# Questions and Answers on a Nanobody Against an Archaeal Peptidylprolyl Isomerase

Target, archaeal peptidylprolyl isomerase: MYYRLFSKNRLIKVTDKVKVSHIFVKKYSEAEQILEELRHGADFNNLAKTHSLCTTRKDGGKLPEFSKGRMVKEFEDVAFKLNKGEISGVVKTKIGYHIIKREE

Starting nanobody, numbered sequentially along the chain: QVQLVESGGGLVQAGGSLRLSCAASGRTSSIVAYGWFRQAPGKERDIVAAILIDGGKTYYADSVKGRFTISRDNAKNTVYLQMNSLKPEDTAVYYCNALLYNPPTNIYSHSWGQGTQVTVSS

Computed backbone of the complex, before any changes:
């Protein structure tokens, strides 16, 4: 995956945006409990509705599509590493812990 | 890099039984859990049962508890779903799923079988 910017801005990286869902919790132990539920086949978006502390919980943890430079680095790096349908392990940011699923 | 092949679906009368099988091949050492999911016409794909590789703990959806049993054959890399006391509501395409984990990247991914039709007639 690569990104290219030309002097005239005529080239835009075609895969420079991602759609992800996330589950945000304050404690590592809470994030690990959620991963255990996921290993048992629980639905990610339902777990977000139940457990996430982010306002996106109402939509199953779904975030609007975003480009690089829009999110905190730790979150963004993982989001762009995931392929469609993949789920991260626990991701630490300054505000807490996340589990991230690539939607598209 | 994991292939899953389901078998055992078919047509059965209400109250009957079927046993689904799912043979895994490829990088099976990456598998941390198996699951059976199902999708009825017009509905989303739902979890039916799951089994963890480590420890063998199982999970069942409420609608199938006491009627369905998930199990593994350690020697054959095969997971089974024994379905007893079948109801018309169990009619669906049943999918085998493997949850894979890659420790170096800290990423989980799913591998899916092609699905097998189960039809339960009244």

Nothing here comes from a binding measurement: the structures and the outcomes alike are computed predictions.

## The CDR3 stretch from 106 to 108, and CDR2 position 59

**Question.** In the starting nanobody, CDR3 residue Ile107 packs against target Lys81, Leu82 and Glu86. Its neighbor Tyr108 hydrogen-bonds to target Arg39, packs on Arg39, Ile87 and Gly89, and pairs backbone to backbone with Ile87. If p.Ile107Leu/p.Tyr108Gly were the only difference from this design, would predicted binding remain the same?

Prediction: No, it would decrease, and by a large margin. The model finds no dependable placement for either new residue. Glycine has no side chain to replace what tyrosine offers, which may be part of the reason, but the two replacements are not separated. The starting design remains the current lead.

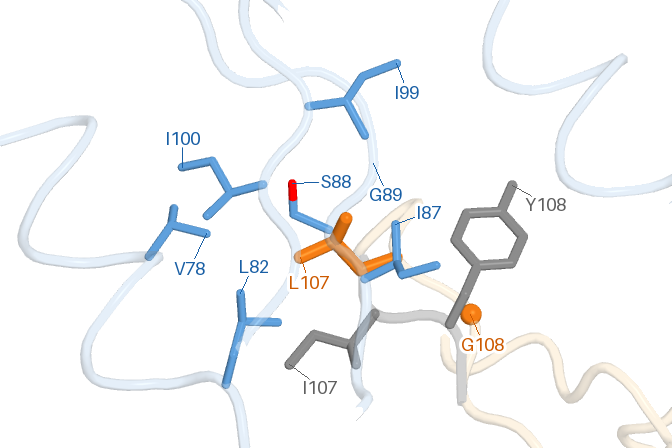
With old side chains in gray, new ones in orange and the target in blue, p.Ile107Leu/p.Tyr108Gly is laid onto the earlier pose near target Leu82, Ile87 and Gly89. These views use one predicted model apiece and draw its polar contacts as dashes; some don't hold up in repeat predictions, and the text doesn't count them.

**Question.** Tyr108 can also be replaced alone, by a long, positively charged side chain. The tyrosine's hydrogen bond to target Arg39 and its packing on Arg39, Ile87 and Gly89 are what is at stake. Is it correct to say that the p.Tyr108Arg variant outperforms the current lead in predicted binding?

Prediction: Incorrect; it underperforms, again by a large margin. The arginine's position is not predicted reliably, so its contacts are unknown. A likely reason is charge: target Arg39 is positive too, and like charges repel. The lead is unchanged.

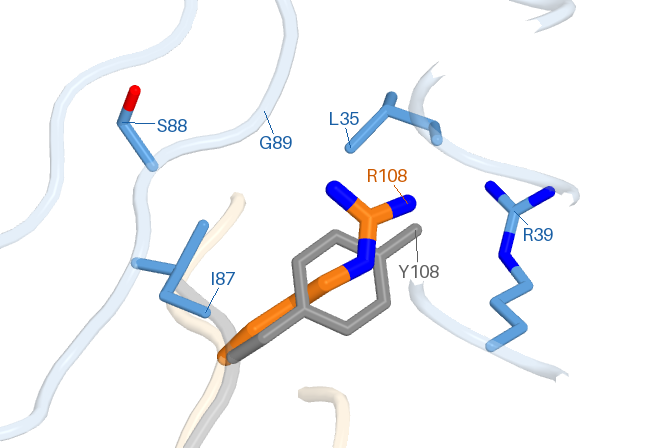
p.Tyr108Arg is laid onto the earlier pose, with target Leu35, Arg39, Ile87, Ser88 and Gly89.

**Question.** Asn106, also in CDR3, packs on target Gly89 and forms a backbone-to-backbone hydrogen bond with it. Is the p.Asn106Thr variant worse than the current lead at binding the target, as modelled?

Prediction: Yes, it is much worse. Threonine's placement is left uncertain. The asparagine's listed hydrogen bond runs through its backbone, which threonine also has, so the contacts do not explain the size of the loss. Asn106 stays.

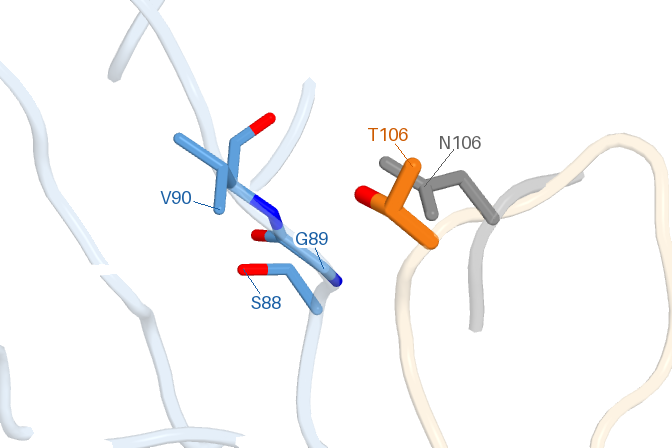
p.Asn106Thr is laid onto the earlier pose, beside target Ser88, Gly89 and Val90.

**Question.** Tyr59, in CDR2, packs on target His40, while Asn106 keeps its backbone bond and packing with Gly89. The next design gives the first a negative charge and the second a positive one. Would p.Tyr59Glu/p.Asn106Lys be considered an affinity-maturing change?

Prediction: No, it erodes predicted affinity, and heavily. Neither new side chain is placed with confidence. Glutamate lacks the aromatic ring that tyrosine sets against His40, a plausible contributor, though the pair cannot show which replacement does the harm. Both original residues are kept.

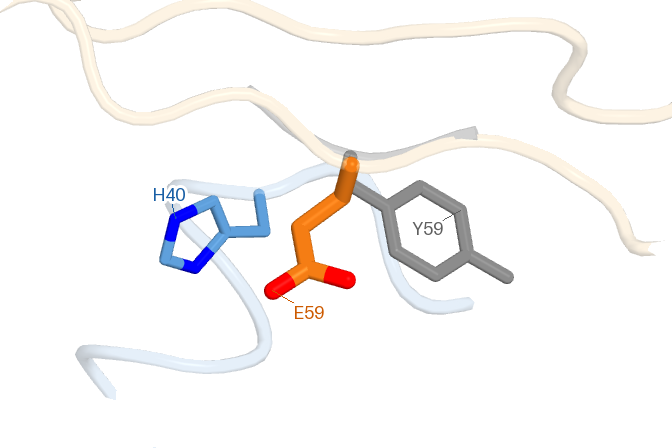
p.Tyr59Glu is laid onto the earlier pose, facing target His40.

**Question.** Phenylalanine is tyrosine without the hydroxyl. Tyr59 packs on target His40; Tyr108 packs on Arg39, Ile87 and Gly89 and hydrogen-bonds to Arg39. In a hypothetical where the current lead acquires p.Tyr59Phe/p.Tyr108Phe, which direction would predicted binding move?

Prediction: Downward, most likely, and far. This time the contacts are resolved. Phe59 still packs on His40. Phe108 keeps the backbone pairing with Ile87 and its packing, and adds contacts with target Leu35 and Ser88, but the hydrogen bond to Arg39 is gone. That missing polar contact is the likeliest reason, although the replacements are tested together. The lead does not change.

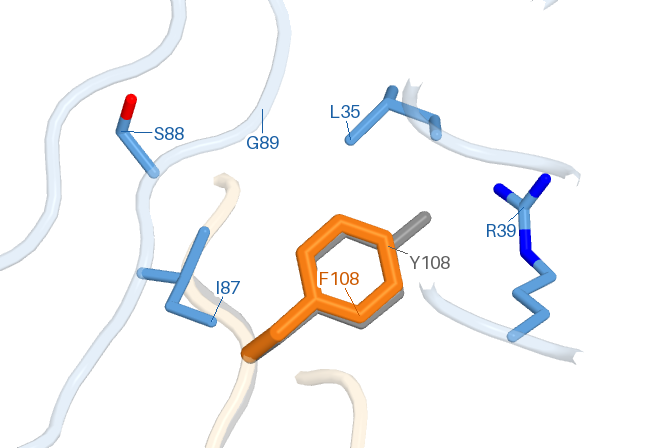
p.Tyr108Phe is shown among target Leu35, Arg39, Ile87, Ser88 and Gly89.

**Question.** Lys57, in CDR2, makes only marginal contact with target His40, whereas Tyr108 has its full set of contacts with Arg39, Ile87 and Gly89. Does p.Lys57Met/p.Tyr108Leu cost us anything in predicted binding to the target?

Prediction: Yes, binding is lost, to a large degree. The model does not settle either new side chain. Leucine is greasy but has neither a ring nor a polar group, so it cannot renew the hydrogen bond to Arg39. That is a reasonable inference, not proof, since Lys57 changes as well. Neither replacement is retained.

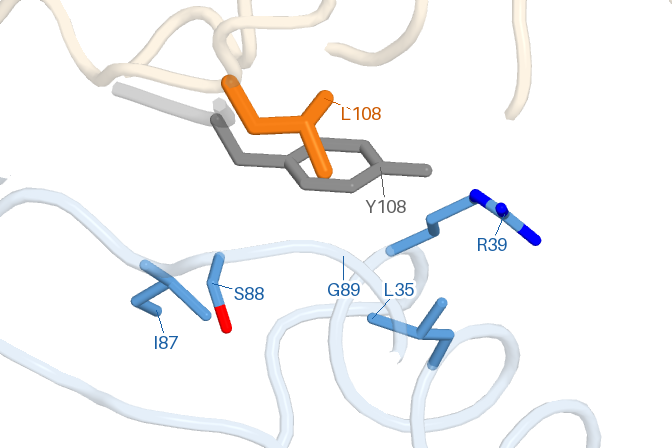
p.Tyr108Leu is laid onto the earlier pose, with target Leu35, Arg39, Ile87, Ser88 and Gly89.

**Question.** Serine keeps a hydroxyl but is far smaller than tyrosine. Here it takes the place of Tyr108, with its Arg39, Ile87 and Gly89 contacts, while glutamate takes the place of Tyr59, which packs on His40. If p.Tyr59Glu/p.Tyr108Ser were the only difference from the current lead, would predicted binding remain the same?

Prediction: No, it would decrease sharply. No trustworthy position emerges for either residue. Both replacements remove an aromatic ring, and the lost packing surface probably matters, but the share owed to each is unknown. The lead still has both tyrosines.

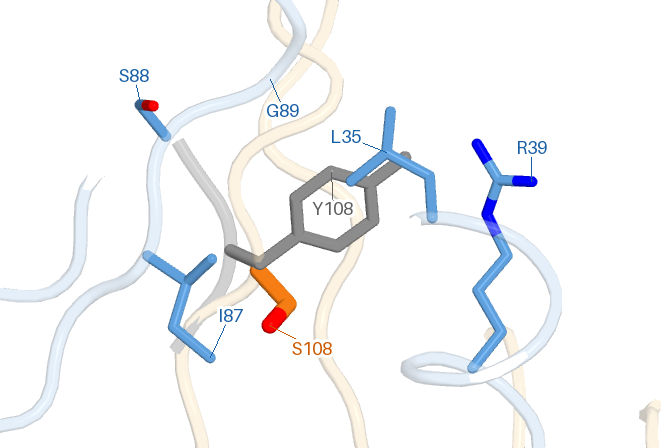
p.Tyr108Ser is laid onto the earlier pose, near target Leu35, Arg39, Ile87, Ser88 and Gly89.

**Question.** Leu99, in CDR3, packs on target Arg39, the same residue that Tyr108 hydrogen-bonds and packs against. One design changes both neighbors of that arginine. Is it correct to say that the p.Leu99Phe/p.Tyr108Glu variant outperforms the current lead in predicted binding?

Prediction: Incorrect; it underperforms by a wide margin. The new contacts cannot be read with confidence. Glutamate's charge could in principle attract Arg39, so charge alone does not account for the result; the loss of tyrosine's ring may. Phe99 cannot be judged from this pair. The lead stands.

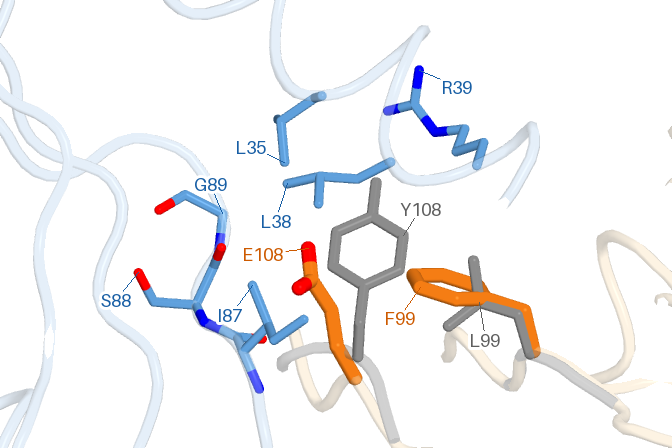
p.Leu99Phe/p.Tyr108Glu is laid onto the earlier pose, around target Leu38, Arg39 and Ile87.

## CDR2 position 52

**Question.** Leu52, in CDR2, packs on target Arg39 and His40. Ile107, in CDR3, packs on Lys81, Leu82 and Glu86. Is the p.Leu52Phe/p.Ile107Arg variant worse than the current lead at binding the target, as modelled?

Prediction: Yes, it is far worse. Both new residues lack a reliable placement. Arginine brings a positive charge to a spot where isoleucine touches greasy Leu82 and positive Lys81, which may be unfavorable, but the phenylalanine could be at fault too. Leu52 and Ile107 remain.

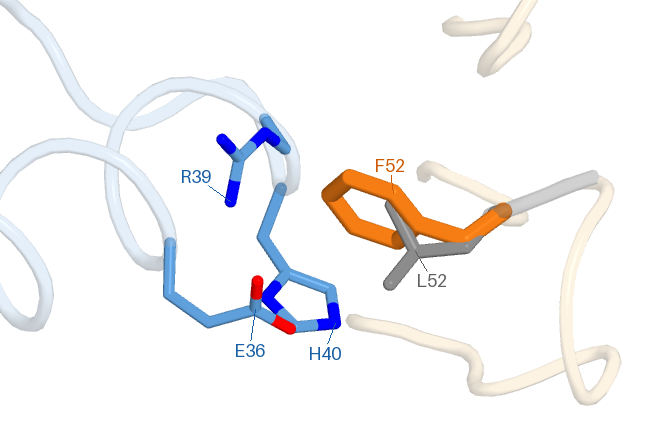
p.Leu52Phe is laid onto the earlier pose, with target Glu36, Arg39 and His40.

**Question.** Leu52 can also be changed alone, to the largest aromatic residue, where leucine packs on target Arg39 and His40. Would p.Leu52Trp be considered an affinity-maturing change?

Prediction: No, it erodes predicted affinity severely. The tryptophan's contacts are not confidently resolved. Its bulk is the simplest suspect: a side chain much larger than leucine may not fit between the nanobody and this part of the target. Leucine is kept.

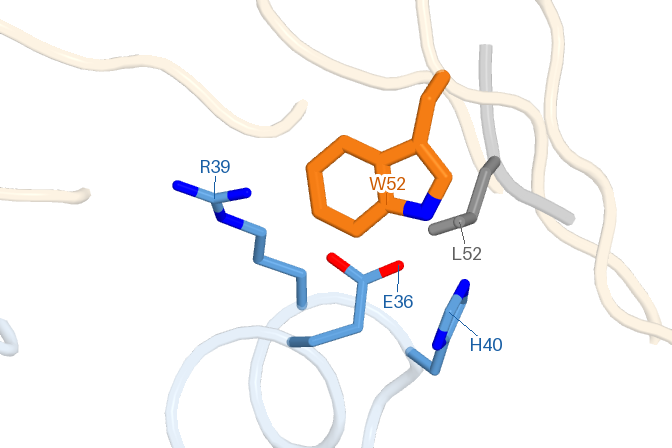
p.Leu52Trp is shown near target Glu36, Arg39 and His40.

## CDR3 position 99 and its neighbors

**Question.** Leu99 packs on target Arg39, and Ser109, further along CDR3, packs on Glu86. In a hypothetical where the current lead acquires p.Leu99Trp/p.Ser109Gly, which direction would predicted binding move?

Prediction: Downward, most likely, though less steeply than in the designs above. Trp99 reaches more of the target, packing on Leu38, Arg39 and Ile87, while Gly109 is left with only a glancing contact with Glu86. The wider reach does not rescue the design. Lost packing at 109 could contribute, but the pair leaves this open, and neither replacement is adopted.

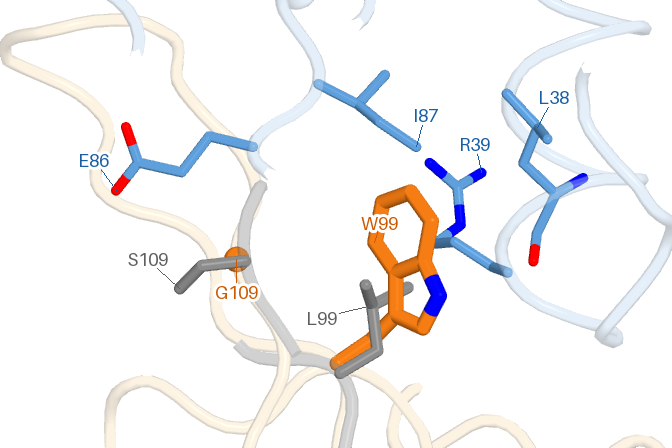
p.Leu99Trp/p.Ser109Gly is shown with target Leu38, Arg39, Glu86 and Ile87.

**Question.** Leu99 still packs on target Arg39, and Thr105, elsewhere in CDR3, has no lasting contact with the target. Does p.Leu99Met/p.Thr105Leu cost us anything in predicted binding?

Prediction: No, it gains binding, a clear improvement. Met99 packs on target Leu38 as well as Arg39, and Leu105 now packs on target Arg10. Added nonpolar contact at both places is a likely reason, with the credit undivided. The current lead now carries Met99 and Leu105.

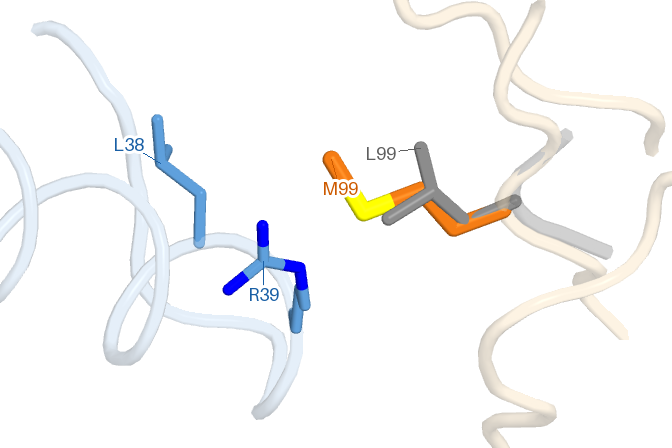
p.Leu99Met is shown against target Leu38 and Arg39.

**Question.** Met99 packs on target Leu38 and Arg39. If p.Met99Phe were the only difference from the current lead, would predicted binding remain the same?

Prediction: No, it would increase, again clearly. Phe99 packs on the same two target residues, so the list of contacts does not itself explain the gain. A flat aromatic ring can pack well against both a greasy leucine and a positively charged arginine, which is a plausible reason. Phe99 joins Leu105 in the lead.

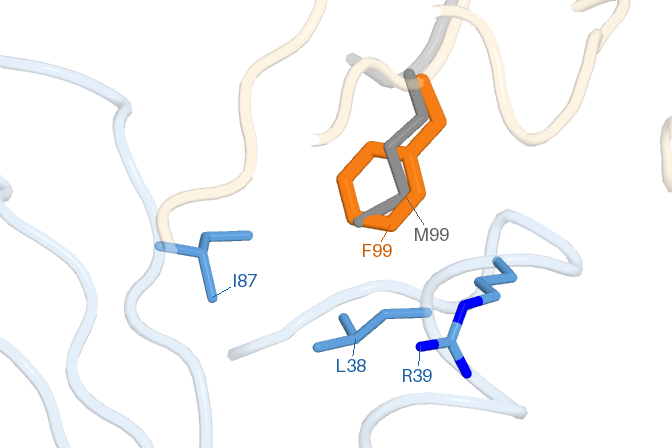
p.Met99Phe is shown with target Leu38, Arg39 and Ile87.

**Question.** Ile107 now packs on target Leu82 and Glu86. Leucine has the same atoms in a different branching pattern. Is it correct to say that the p.Ile107Leu variant outperforms the current lead in predicted binding?

Prediction: Incorrect; it underperforms, plainly but not drastically. Leu107 touches the same two target residues, and framework residue Phe37 even gains packing on Gly41. The contacts therefore do not explain the loss; a difference in shape is possible. Isoleucine stays.

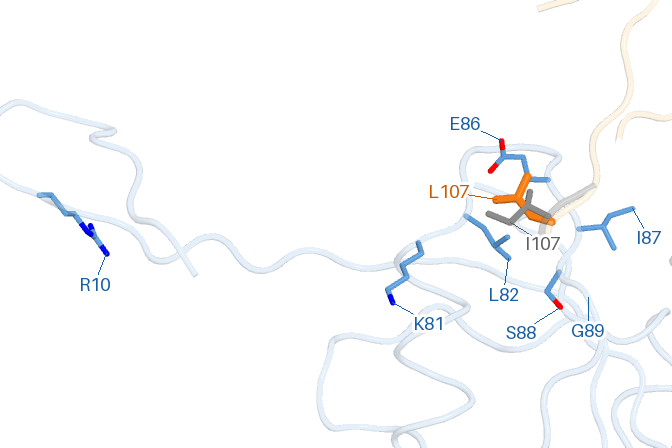
p.Ile107Leu is shown with target Lys81, Leu82, Glu86 and Ile87.

**Question.** Phe99 packs on target Leu38 and Arg39, and isoleucine would keep the greasy character without the ring. Is the p.Phe99Ile variant worse than the current lead at binding the target, as modelled?

Prediction: Yes, it is much worse. Isoleucine's position is not reliably predicted. Since only this residue changes, the loss belongs to it, and the missing aromatic ring is a reasonable explanation. Phe99 is retained.

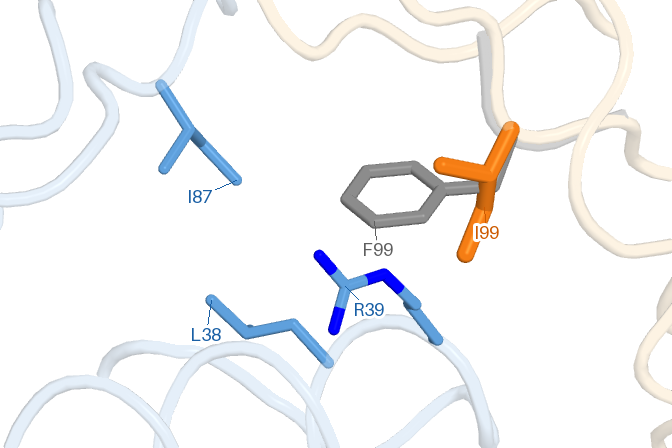
p.Phe99Ile is laid onto the earlier pose, beside target Leu38, Arg39 and Ile87.

## CDR2 position 59 with CDR3 positions 104, 105 and 108

**Question.** Tyr59 packs on target His40, and Pro104 makes no lasting contact with the target. Would p.Tyr59Arg/p.Pro104Leu be considered an affinity-maturing change?

Prediction: Yes, it matures predicted affinity by a clear step. Arg59 keeps the packing on His40 and adds a salt bridge with target Glu37; Leu104 packs on target Lys8. Tyr108 loses its packing on Arg39 but keeps that hydrogen bond. Opposite charges at 59 offer a likely reason, though Leu104 may share the credit. Both replacements enter the lead, alongside Phe99 and Leu105.

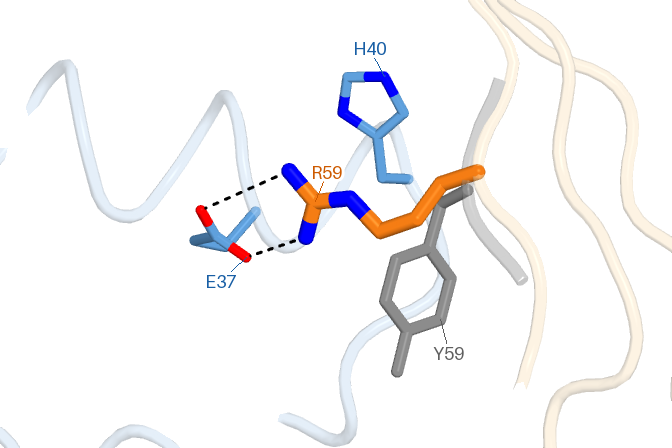
p.Tyr59Arg is shown with target Glu37 and His40.

**Question.** In this updated lead, Tyr108 packs on target Leu35, Ile87 and Gly89, hydrogen-bonds to Arg39 and pairs by backbone with Ile87. In a hypothetical where the current lead acquires p.Tyr108Ser, which direction would predicted binding move?

Prediction: Downward, most likely, and by a large amount. Ser108 keeps only the backbone pairing with Ile87. The packing and the hydrogen bond to Arg39 disappear, and new packing of Ser109 on Glu86 does not compensate. Serine is probably too small to do tyrosine's work. The tyrosine stays.

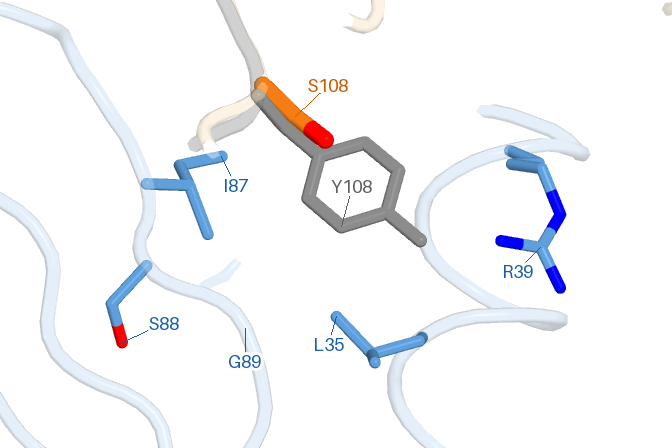
p.Tyr108Ser is shown with target Leu35, Arg39, Ile87, Ser88 and Gly89.

**Question.** Phe99 packs on target Leu38 and Arg39, and Leu105 packs on Arg10. Does p.Phe99Tyr/p.Leu105Ile cost us anything in predicted binding?

Prediction: Yes, binding is lost, to a moderate degree. Yet Tyr99 keeps both contacts, Ile105 packs on Lys8 as well as Arg10, Lys57 gains packing on His40, and Tyr108 gains packing on Ser88. More contacts accompany a weaker prediction, so they do not explain it. The lead keeps Phe99 and Leu105.

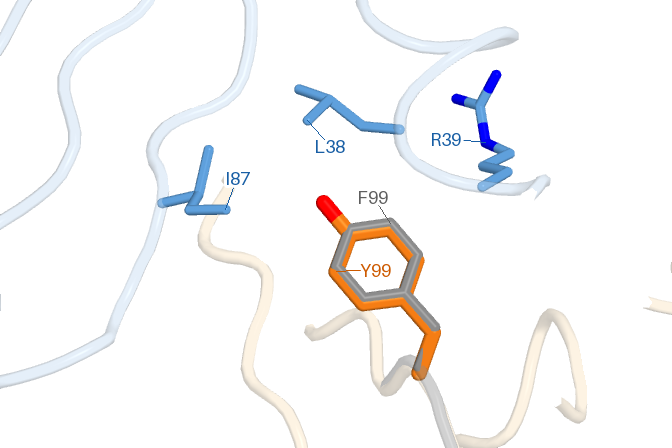
p.Phe99Tyr is shown with target Leu38, Arg39 and Ile87.

**Question.** Arg59 holds a salt bridge with target Glu37 and packs on His40; Tyr108 hydrogen-bonds to Arg39 and packs on Leu35, Ile87 and Gly89. If p.Arg59Glu/p.Tyr108Phe were the only difference from the current lead, would predicted binding remain the same?

Prediction: No, it would decrease greatly. Glu59 still packs on His40 but loses the salt bridge, and Phe108 adds packing on Ser88 but loses the hydrogen bond to Arg39. Lys57 gains packing on His40. Placing a negative charge near Glu37 and removing a polar contact both plausibly hurt, in unknown proportion. Neither is taken up.

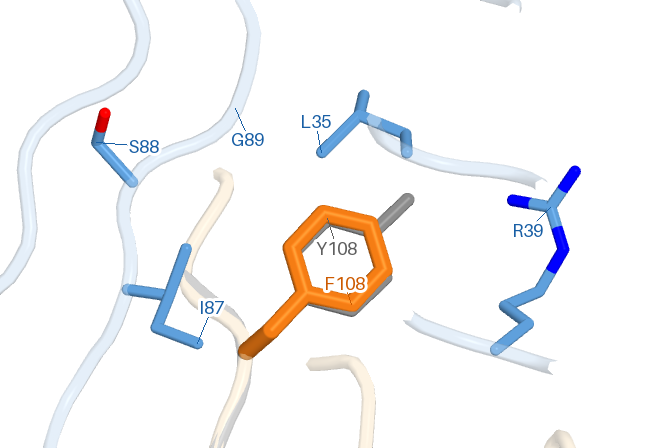
p.Tyr108Phe is shown with target Leu35, Arg39, Ile87, Ser88 and Gly89.

## The whole interface

The best design overall is the one carrying p.Tyr59Arg/p.Leu99Phe/p.Pro104Leu/p.Thr105Leu, predicted to bind far better than the starting nanobody.

Final nanobody: QVQLVESGGGLVQAGGSLRLSCAASGRTSSIVAYGWFRQAPGKERDIVAAILIDGGKTRYADSVKGRFTISRDNAKNTVYLQMNSLKPEDTAVYYCNAFLYNPLLNIYSHSWGQGTQVTVSS

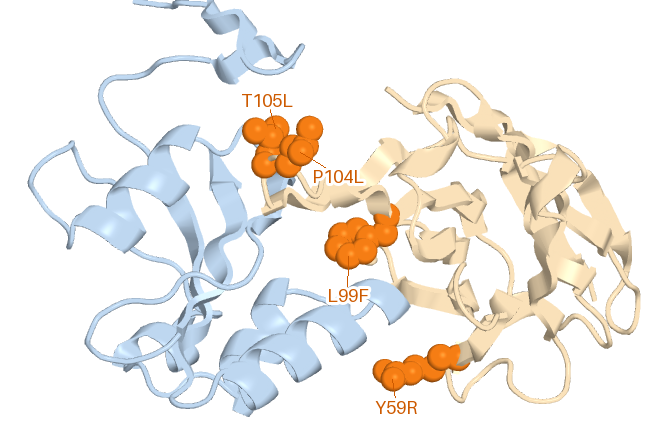
The whole final complex shows the target in pale blue and the nanobody in pale orange, with the side chains that differ from the start as orange spheres.

**Question.** What does this target want from a binder?

The predictions favor tyrosine at binder position 108 above all: a ring to pack near target Leu35, Ile87 and Gly89, plus a hydrogen bond to Arg39. Every replacement tried there falls far short, and arginine and serine do so alone. Phenylalanine's failures suggest that the ring is not enough, though each comes with a change at 59.

At position 99, they favor phenylalanine against target Leu38 and Arg39. It improves on methionine, and isoleucine is a poor substitute; tryptophan and tyrosine appear only in losing pairs. At 59, a positive side chain suits target Glu37 and His40, while glutamate is best avoided, with the caution that neither is tested alone.

Leucine at 104 and 105 adds nonpolar contact with Lys8 and Arg10, but each arrives with a partner. Position 52 favors leucine over bulky tryptophan, and 107 favors isoleucine over even the similar leucine. Asn106 is best left alone, for reasons the contacts do not reveal. More contacts do not guarantee a better prediction: the kind of side chain matters as much as its reach.